The target was bis(5'-nucleosyl)-tetraphosphatase [asymmetrical]-like isoform X1 from Gigantopelta aegis.

Target sequence: MSTELHVRAAGFVLYRRVHGHVEYLLLQARSRKRHWTPPKGRVDPGEEELETAFRETREESGITSHQVDLIEDFRREIHYTVHGNRNKRVIYWLAKLKDPETAVTLSDEHIAYRWCTIDDAVDFLHNYPGMQKLMQEADEFIHSSK

Starting minibinder sequence: GPSLSEEEARRLVIEVADEAYANPGGPKDIAVDIFEALIEEGVSPDRADRLVIEYARTYAPEMLESYRAWVRRARAAEEQ

Predicted starting complex, target first:
């Protein structure tokens, strides 16, 4: 079995603070299952993963790098295999929206978005324990760092 | 090993598309993941292309042109 990495992807746990409460951006994909996910996508040739995270966030939500504060201390990896032995890695960083009223503009890839409390985010991700853990760790990180 | 029947290939398409494992992706990721999984199983590029487009016609017809473009890019990358 190959342990070589076949696919690289990156995204953000993207949050805002509204009246003291933390809310996370989830996008509903135009997929067979209409599943929810943070902004993320595959690395394009010549990109580093952080560049990918910013590009995919802009493409999928309209939110640009200038509209967020990157929190470099939070970085998580999710590894999994797609059918056979195709190994994938997704790196997630944490990003804070500067202006909580910034509009979300979806591309055709998504049909809806939500700013979720941590509890709602976990519920929307009910089929994806690794994603639930990611969101929970981000929430713990945010609340421990003040 | 043995090539996939049409039924087996369509099951693989759905399995990959649903990303039951760990990190759900959007439509572009789905298109590319399906194409790559079919190639890994020895399905010809022409047949894999048609299977991705069949998926798109069924589940995302409004994005059919986007799926065509994404598969074309995935196919070109496979040839390198």
């Amino acid at each position: 079995m190959s342990t070589e990495l076949h696919v690289r992807a990156a995204g953000f746990v993207l949050y805002r603070r509204v009246h003291g409460h933390v809310e996370y951006l989830l996008l509903q994909a135009r997929s067979r299952k209409r599943h929810w996910t943070p902004p993320k996508g595959r690395v394009d040739p010549g990109e580093e993963e952080l560049e990918t995270a910013f590009r995919e966030t802009r493409e999928e939500s309209g939110i640009t790098s200038h509209q967020v504060d990157l929190i470099e201390d939070f970085r998580r990896e999710i590894h999994y295999t797609v059918h056979g032995n195709r190994n994938k890695r997704v790196i997630y960083w944490l990003a804070k929206l500067k202006d909580p009223e910034t509009a979300v503009t979806l591309s055709d890839e998504h049909i809806a978005y939500r700013w979720c409390t941590i509890d709602d985010a976990v519920d929307f991700l009910h089929n994806y324990p690794g994603m639930q853990k990611l969101m929970q760790e981000a929430d713990e990180f945010i609340h421990s760092s003040k | 090993g043995p090539s996939l029947s049409e039924e087996e290939a369509r099951r693989l398409v759905i399995e990959v598309a649903d990303e039951a494992y760990a990190n759900p992706g959007g439509p572009k990721d789905i298109a590319v993941d399906i194409f790559e999984a079919l190639i890994e199983e020895g399905v010809s590029p022409d047949r894999a292309d048609r299977l991705v487009i069949e998926y798109a016609r069924t589940y995302a017809p409004e994005m059919l042109e986007s799926y065509r473009a994404w598969v074309r890019r995935a196919r070109a990358a496979e040839e390198q």

All structures were predicted, and the binding outcomes were computed from them rather than measured.

## Design 1: L12->E

L12->E, in the binder's first helix, sharply decreased predicted affinity. Leucine had rested against target H83, whereas the glutamate variant could not be placed reliably. A charged group may have been a poor replacement for that nonpolar contact. The starting design remained the running best.

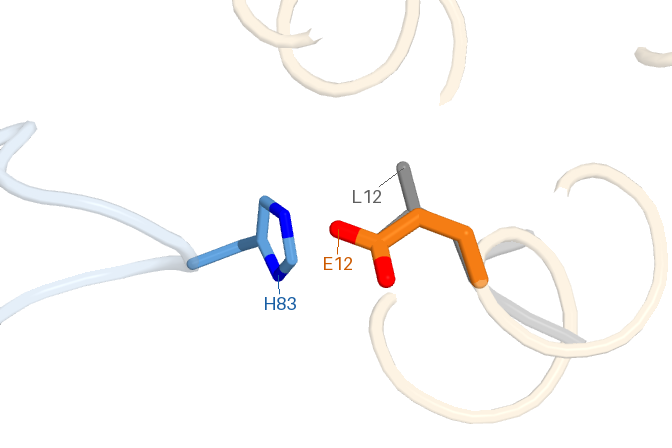
L12->E near target H83, overlaid on the earlier pose, with the old side chain gray, the new one orange and the target blue. Each close-up shows one of several predicted models, with close polar atoms joined by dashes; the text counts only contacts that most of the models share.

## Design 2: E62->D

The binder loop substitution E62->D scored far below the running best and was dropped. Glutamate had both packed against target R30 and formed a salt bridge with it. Aspartate, one methylene shorter, kept only the bridge, suggesting that reach mattered as well as charge.

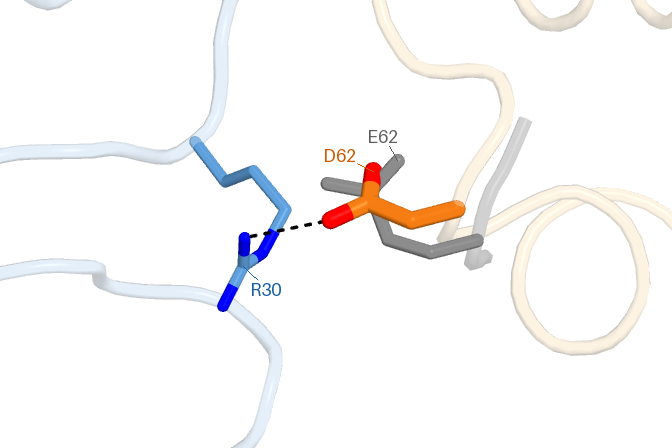
E62->D beside target R30.

## Design 3: D29->P

With D29->P in its second helix, the binder underperformed badly in silico. Aspartate had paired with target K40 and lain against target R42; the variant had no dependable binding geometry. Losing the carboxylate beside these basic residues probably hurt, and proline may also have constrained the backbone.

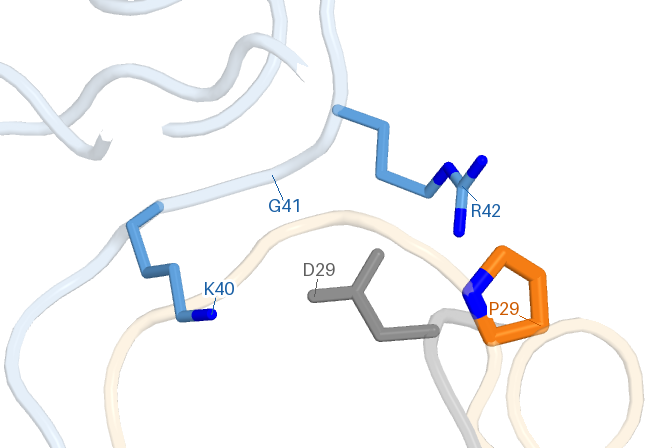
D29->P on the earlier pose, with target K40, G41 and R42.

## Design 4: A22->S

A22->S, in the loop after the binder's first helix, came out far behind in the prediction. Alanine had touched target Y80, and with serine the binder's placement became uncertain. A methyl group plausibly suited the aromatic surface better than a hydroxyl needing a hydrogen-bond partner.

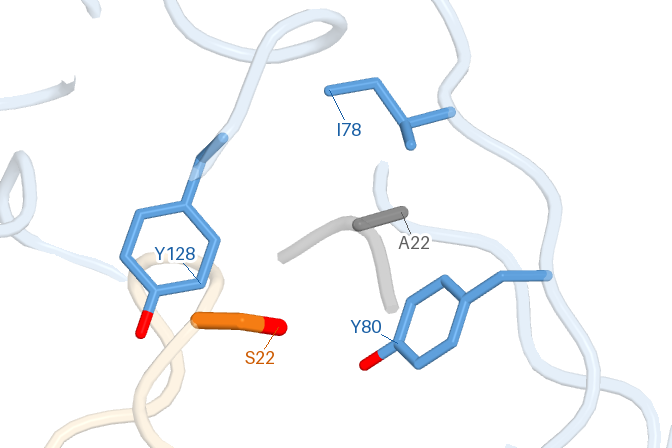
A22->S on the earlier pose, with target I78, Y80 and Y128.

## Design 5: Y55->D

Predicted affinity decreased with Y55->D in the binder's third helix. Tyrosine's packing against target R32 gave way to a salt bridge, while binder I14 lost its contact with that arginine and binder D18 lost its contacts with target R32 and K33. New contacts from binder V16 and E19 to target H83, and from binder Y21 to target K33, apparently did not compensate. Tyrosine was retained.

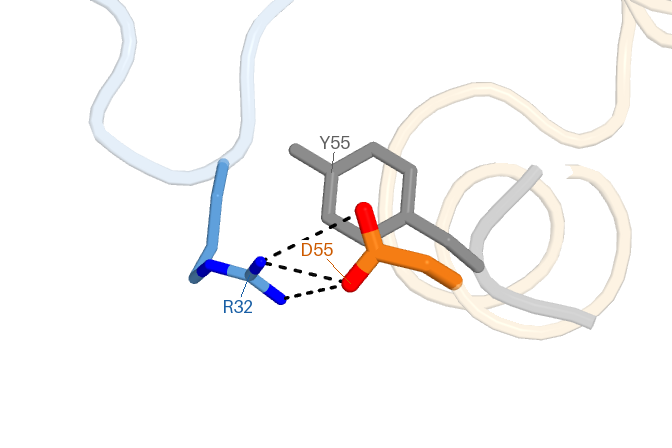
Y55->D beside target R32.

## Design 6: G25->L

G25->L, in the loop before the binder's second helix, scored far below the running best. Glycine had made a backbone hydrogen bond to target H35, and no trustworthy complex emerged with leucine. The loop may have needed glycine's small size or its access to unusual backbone angles.

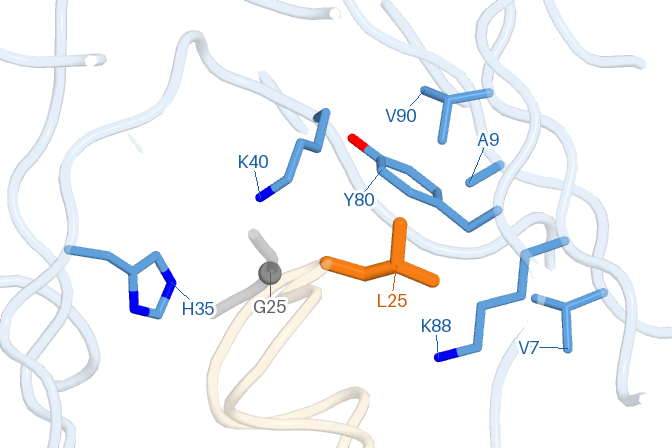
G25->L among target residues including H35, K40, Y80 and K88.

## Design 7: G25->A

G25->A, at the same binder position, greatly decreased predicted affinity. The binding geometry was again uncertain, leaving the backbone bond to target H35 unconfirmed. Even a methyl group appeared to be too much, consistent with a specific need for glycine.

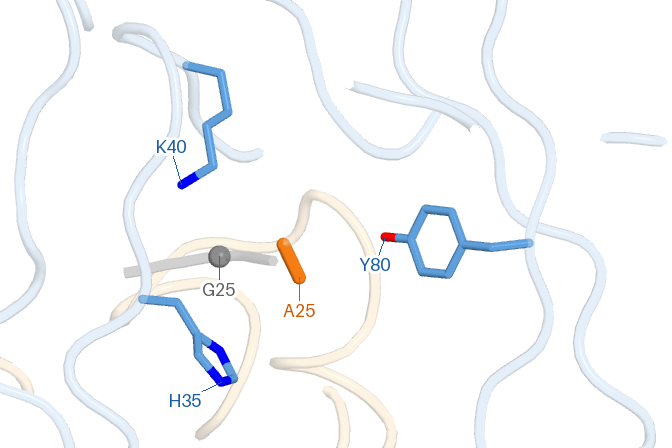
G25->A with target H35, K40 and Y80.

## Design 8: D18->Q

The design carrying D18->Q in the first helix fell far behind in the prediction. Aspartate had formed a salt bridge with target R32 and leaned on target K33, but the variant found no reliable placement. Glutamine is longer and neutral, and either difference could have spoiled the fit to this basic loop.

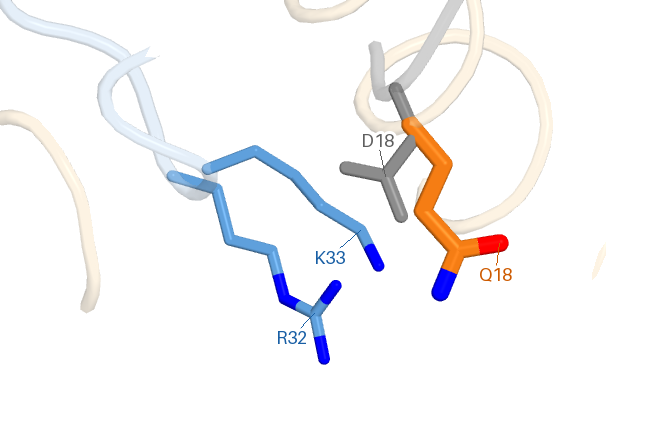
D18->Q on the earlier pose, with target R32 and K33.

## Design 9: E36->Y

E36->Y, in the binder's second helix, underperformed by a wide margin in silico. Glutamate had bridged target R42 and R86, whereas the tyrosine complex was poorly defined. A bulky, neutral ring presumably could not replace a negative charge shared by these arginines.

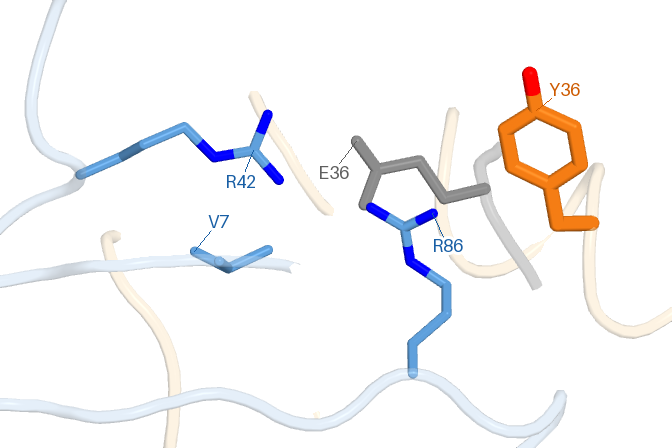
E36->Y with target V7, R42 and R86.

## Design 10: W70->Q

W70->Q, in the binder's fourth helix, scored about level with the running best. Tryptophan had rested on target E109; glutamine made no persistent target contact, and the binder sat differently. The ring therefore seemed dispensable, although the altered pose complicated that reading. The substitution was not carried forward.

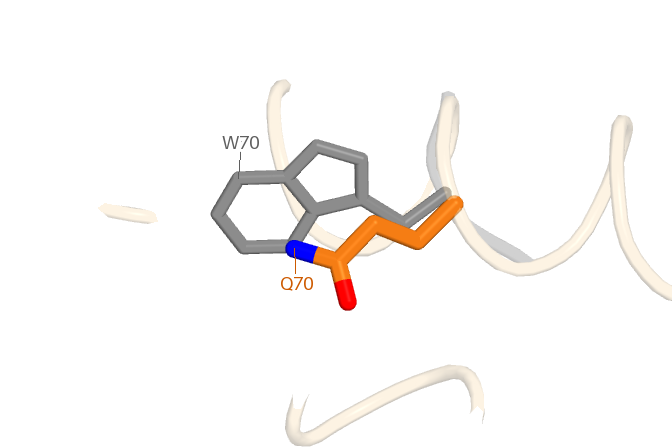
W70->Q with the old binder overlaid on the new pose and no target residue near enough to draw.

## Design 11: D18->E

Predicted affinity decreased steeply with D18->E in the binder's first helix. Glutamate kept the salt bridge to target R32 but lost the packing against target K33, and the pose shifted. Binder V16 and Y21 gained contacts, while binder I14, A22 and N23 parted from target R32, Y80 and M131, respectively. Together with D18->Q, this suggested that charge alone was insufficient and that aspartate's short length mattered.

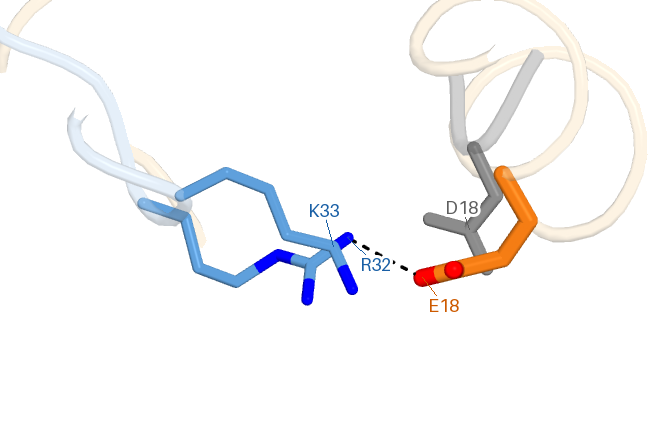
D18->E with target R32 and K33, the old binder overlaid on the new pose.

## Design 12: Y55->Q

Y55->Q, in the binder's third helix, came out far behind in the prediction. It removed the ring that had lain against target R32 and left the binder's position unresolved. Aromatic packing seemed to suit this arginine best, with aspartate's charge a partial substitute that glutamine could not offer.

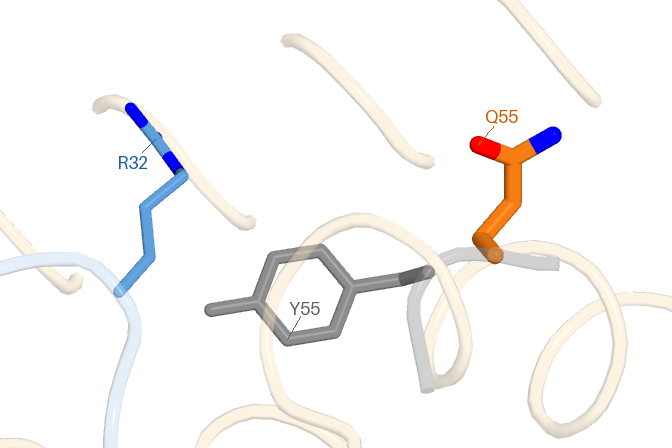
Y55->Q beside target R32.

## Design 13: D29->W

With D29->W in the second helix, the binder scored far below the running best, which was still the starting design. Aspartate's contacts with target K40 and R42 gave way to an uncertain complex. Proline and tryptophan differ greatly in shape, so loss of the small acidic side chain was a plausible common cause.

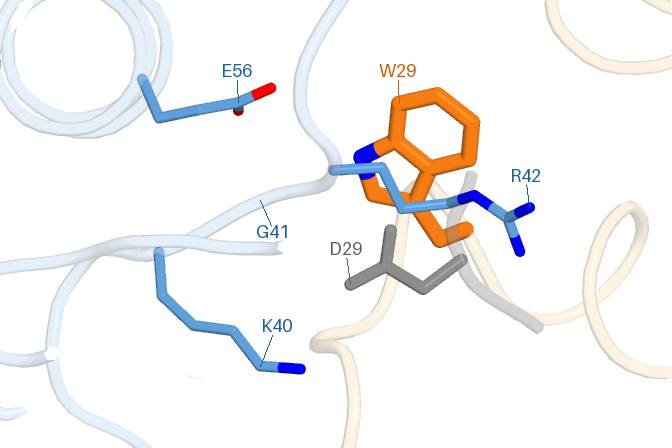
D29->W on the earlier pose, with target K40, G41, R42 and E56.

## Design 14: E41->D

E41->D, in the binder's second helix, increased predicted affinity. Glutamate had both hydrogen-bonded to target H83 and packed against it, while aspartate kept just the hydrogen bond. The shorter side chain may have made that bond at less cost in flexibility, but the contacts alone did not explain the gain. This design became the running best.

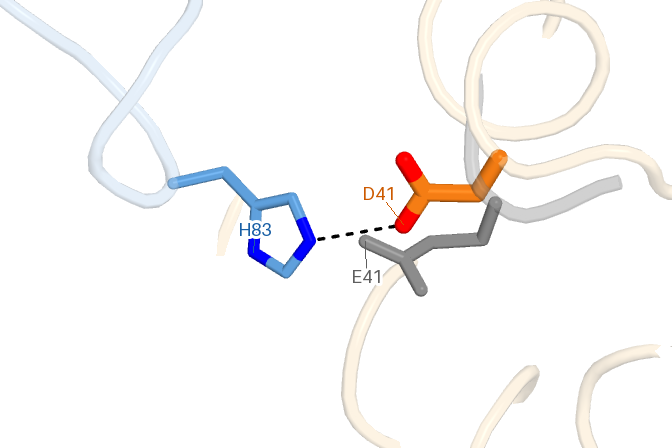
E41->D beside target H83.

## Design 15: I39->L

Added to E41->D, the second-helix substitution I39->L outperformed the running best in silico. Neither isoleucine nor leucine consistently touched the target. Elsewhere, binder E15 gained a hydrogen bond to the backbone of target H83, and binder E19 gained one to target Y80. The effect was probably indirect, perhaps through leucine's greater helix preference or altered packing within the binder. Both substitutions were carried forward.

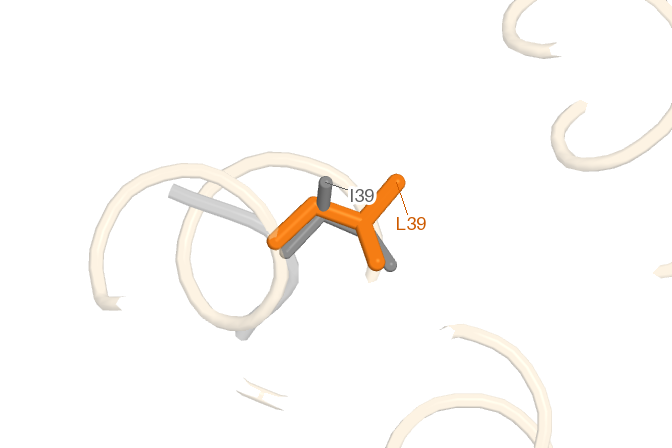
I39->L, with no target residue near enough to draw.

## Design 16: N23->Y

The binder loop substitution N23->Y scored far below the running best and was discarded. Asparagine had hydrogen-bonded to target T37, K40 and the W36 backbone, and nestled against target T37, Y128 and M131. Tyrosine instead lay against target I78 and Y80 in a shifted pose. Binder E15 lost its hold on target H83, although binder A37 and D41 gained packing there. The large ring likely could not reproduce the compact amide's polar network.

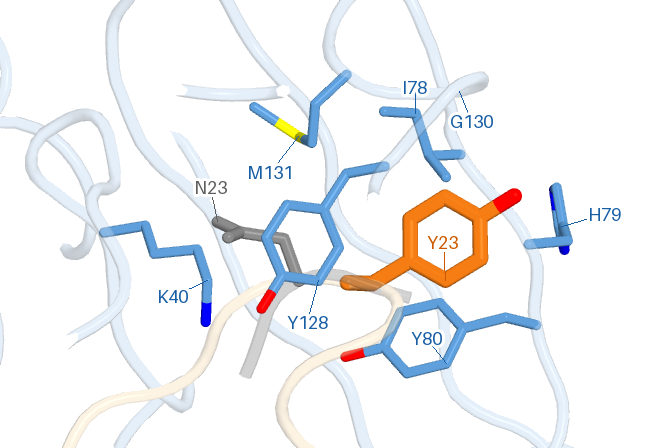
N23->Y among target residues including K40, I78, Y80, Y128 and M131.

## Overall best and target preferences

Design 15, carrying E41->D and I39->L, was the overall best and came out ahead of the starting design in the prediction.

Final sequence: GPSLSEEEARRLVIEVADEAYANPGGPKDIAVDIFEALLEDGVSPDRADRLVIEYARTYAPEMLESYRAWVRRARAAEEQ

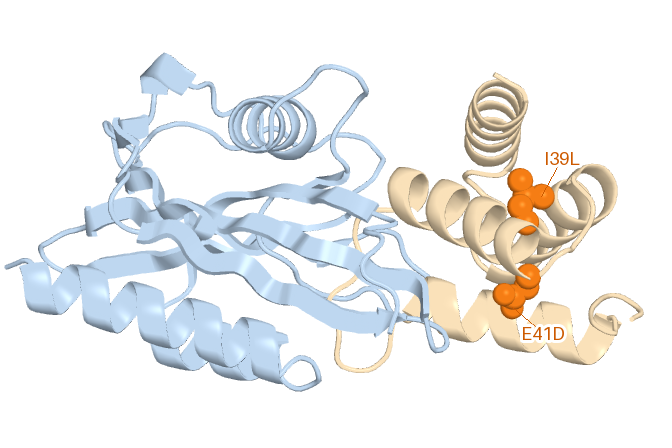
The final complex, with the target pale blue, the binder pale orange and the I39->L and E41->D side chains as orange spheres.

The predictions favored acidic binder residues facing the target's basic side chains. In the final model, binder D18 paired with target R32, binder E36 with target R42 and R86, and binder D33, which was never varied, with target R42, R86 and K88. Binder D29 lay against target G41 and R42. Length mattered alongside charge: aspartate was preferred at binder position 18 and at position 41, beside target H83, but glutamate at position 62, beside target R30.

They also favored a compact binder loop, with alanine at 22 against target Y80, a hydrogen-bonding asparagine at 23 and glycine at 25 beside target H35. Elsewhere on the binder, the preferred residues were nonpolar L12 against target H83, aromatic Y55 against target R32, and leucine at 39, away from direct contact. Binder W70 appeared replaceable. The changes to avoid, on these predictions, were enlarging binder residues 22, 23 or 25, removing the acids at 18, 29 or 36, and trading the packing side chains at 12 or 55 for charged or amide groups.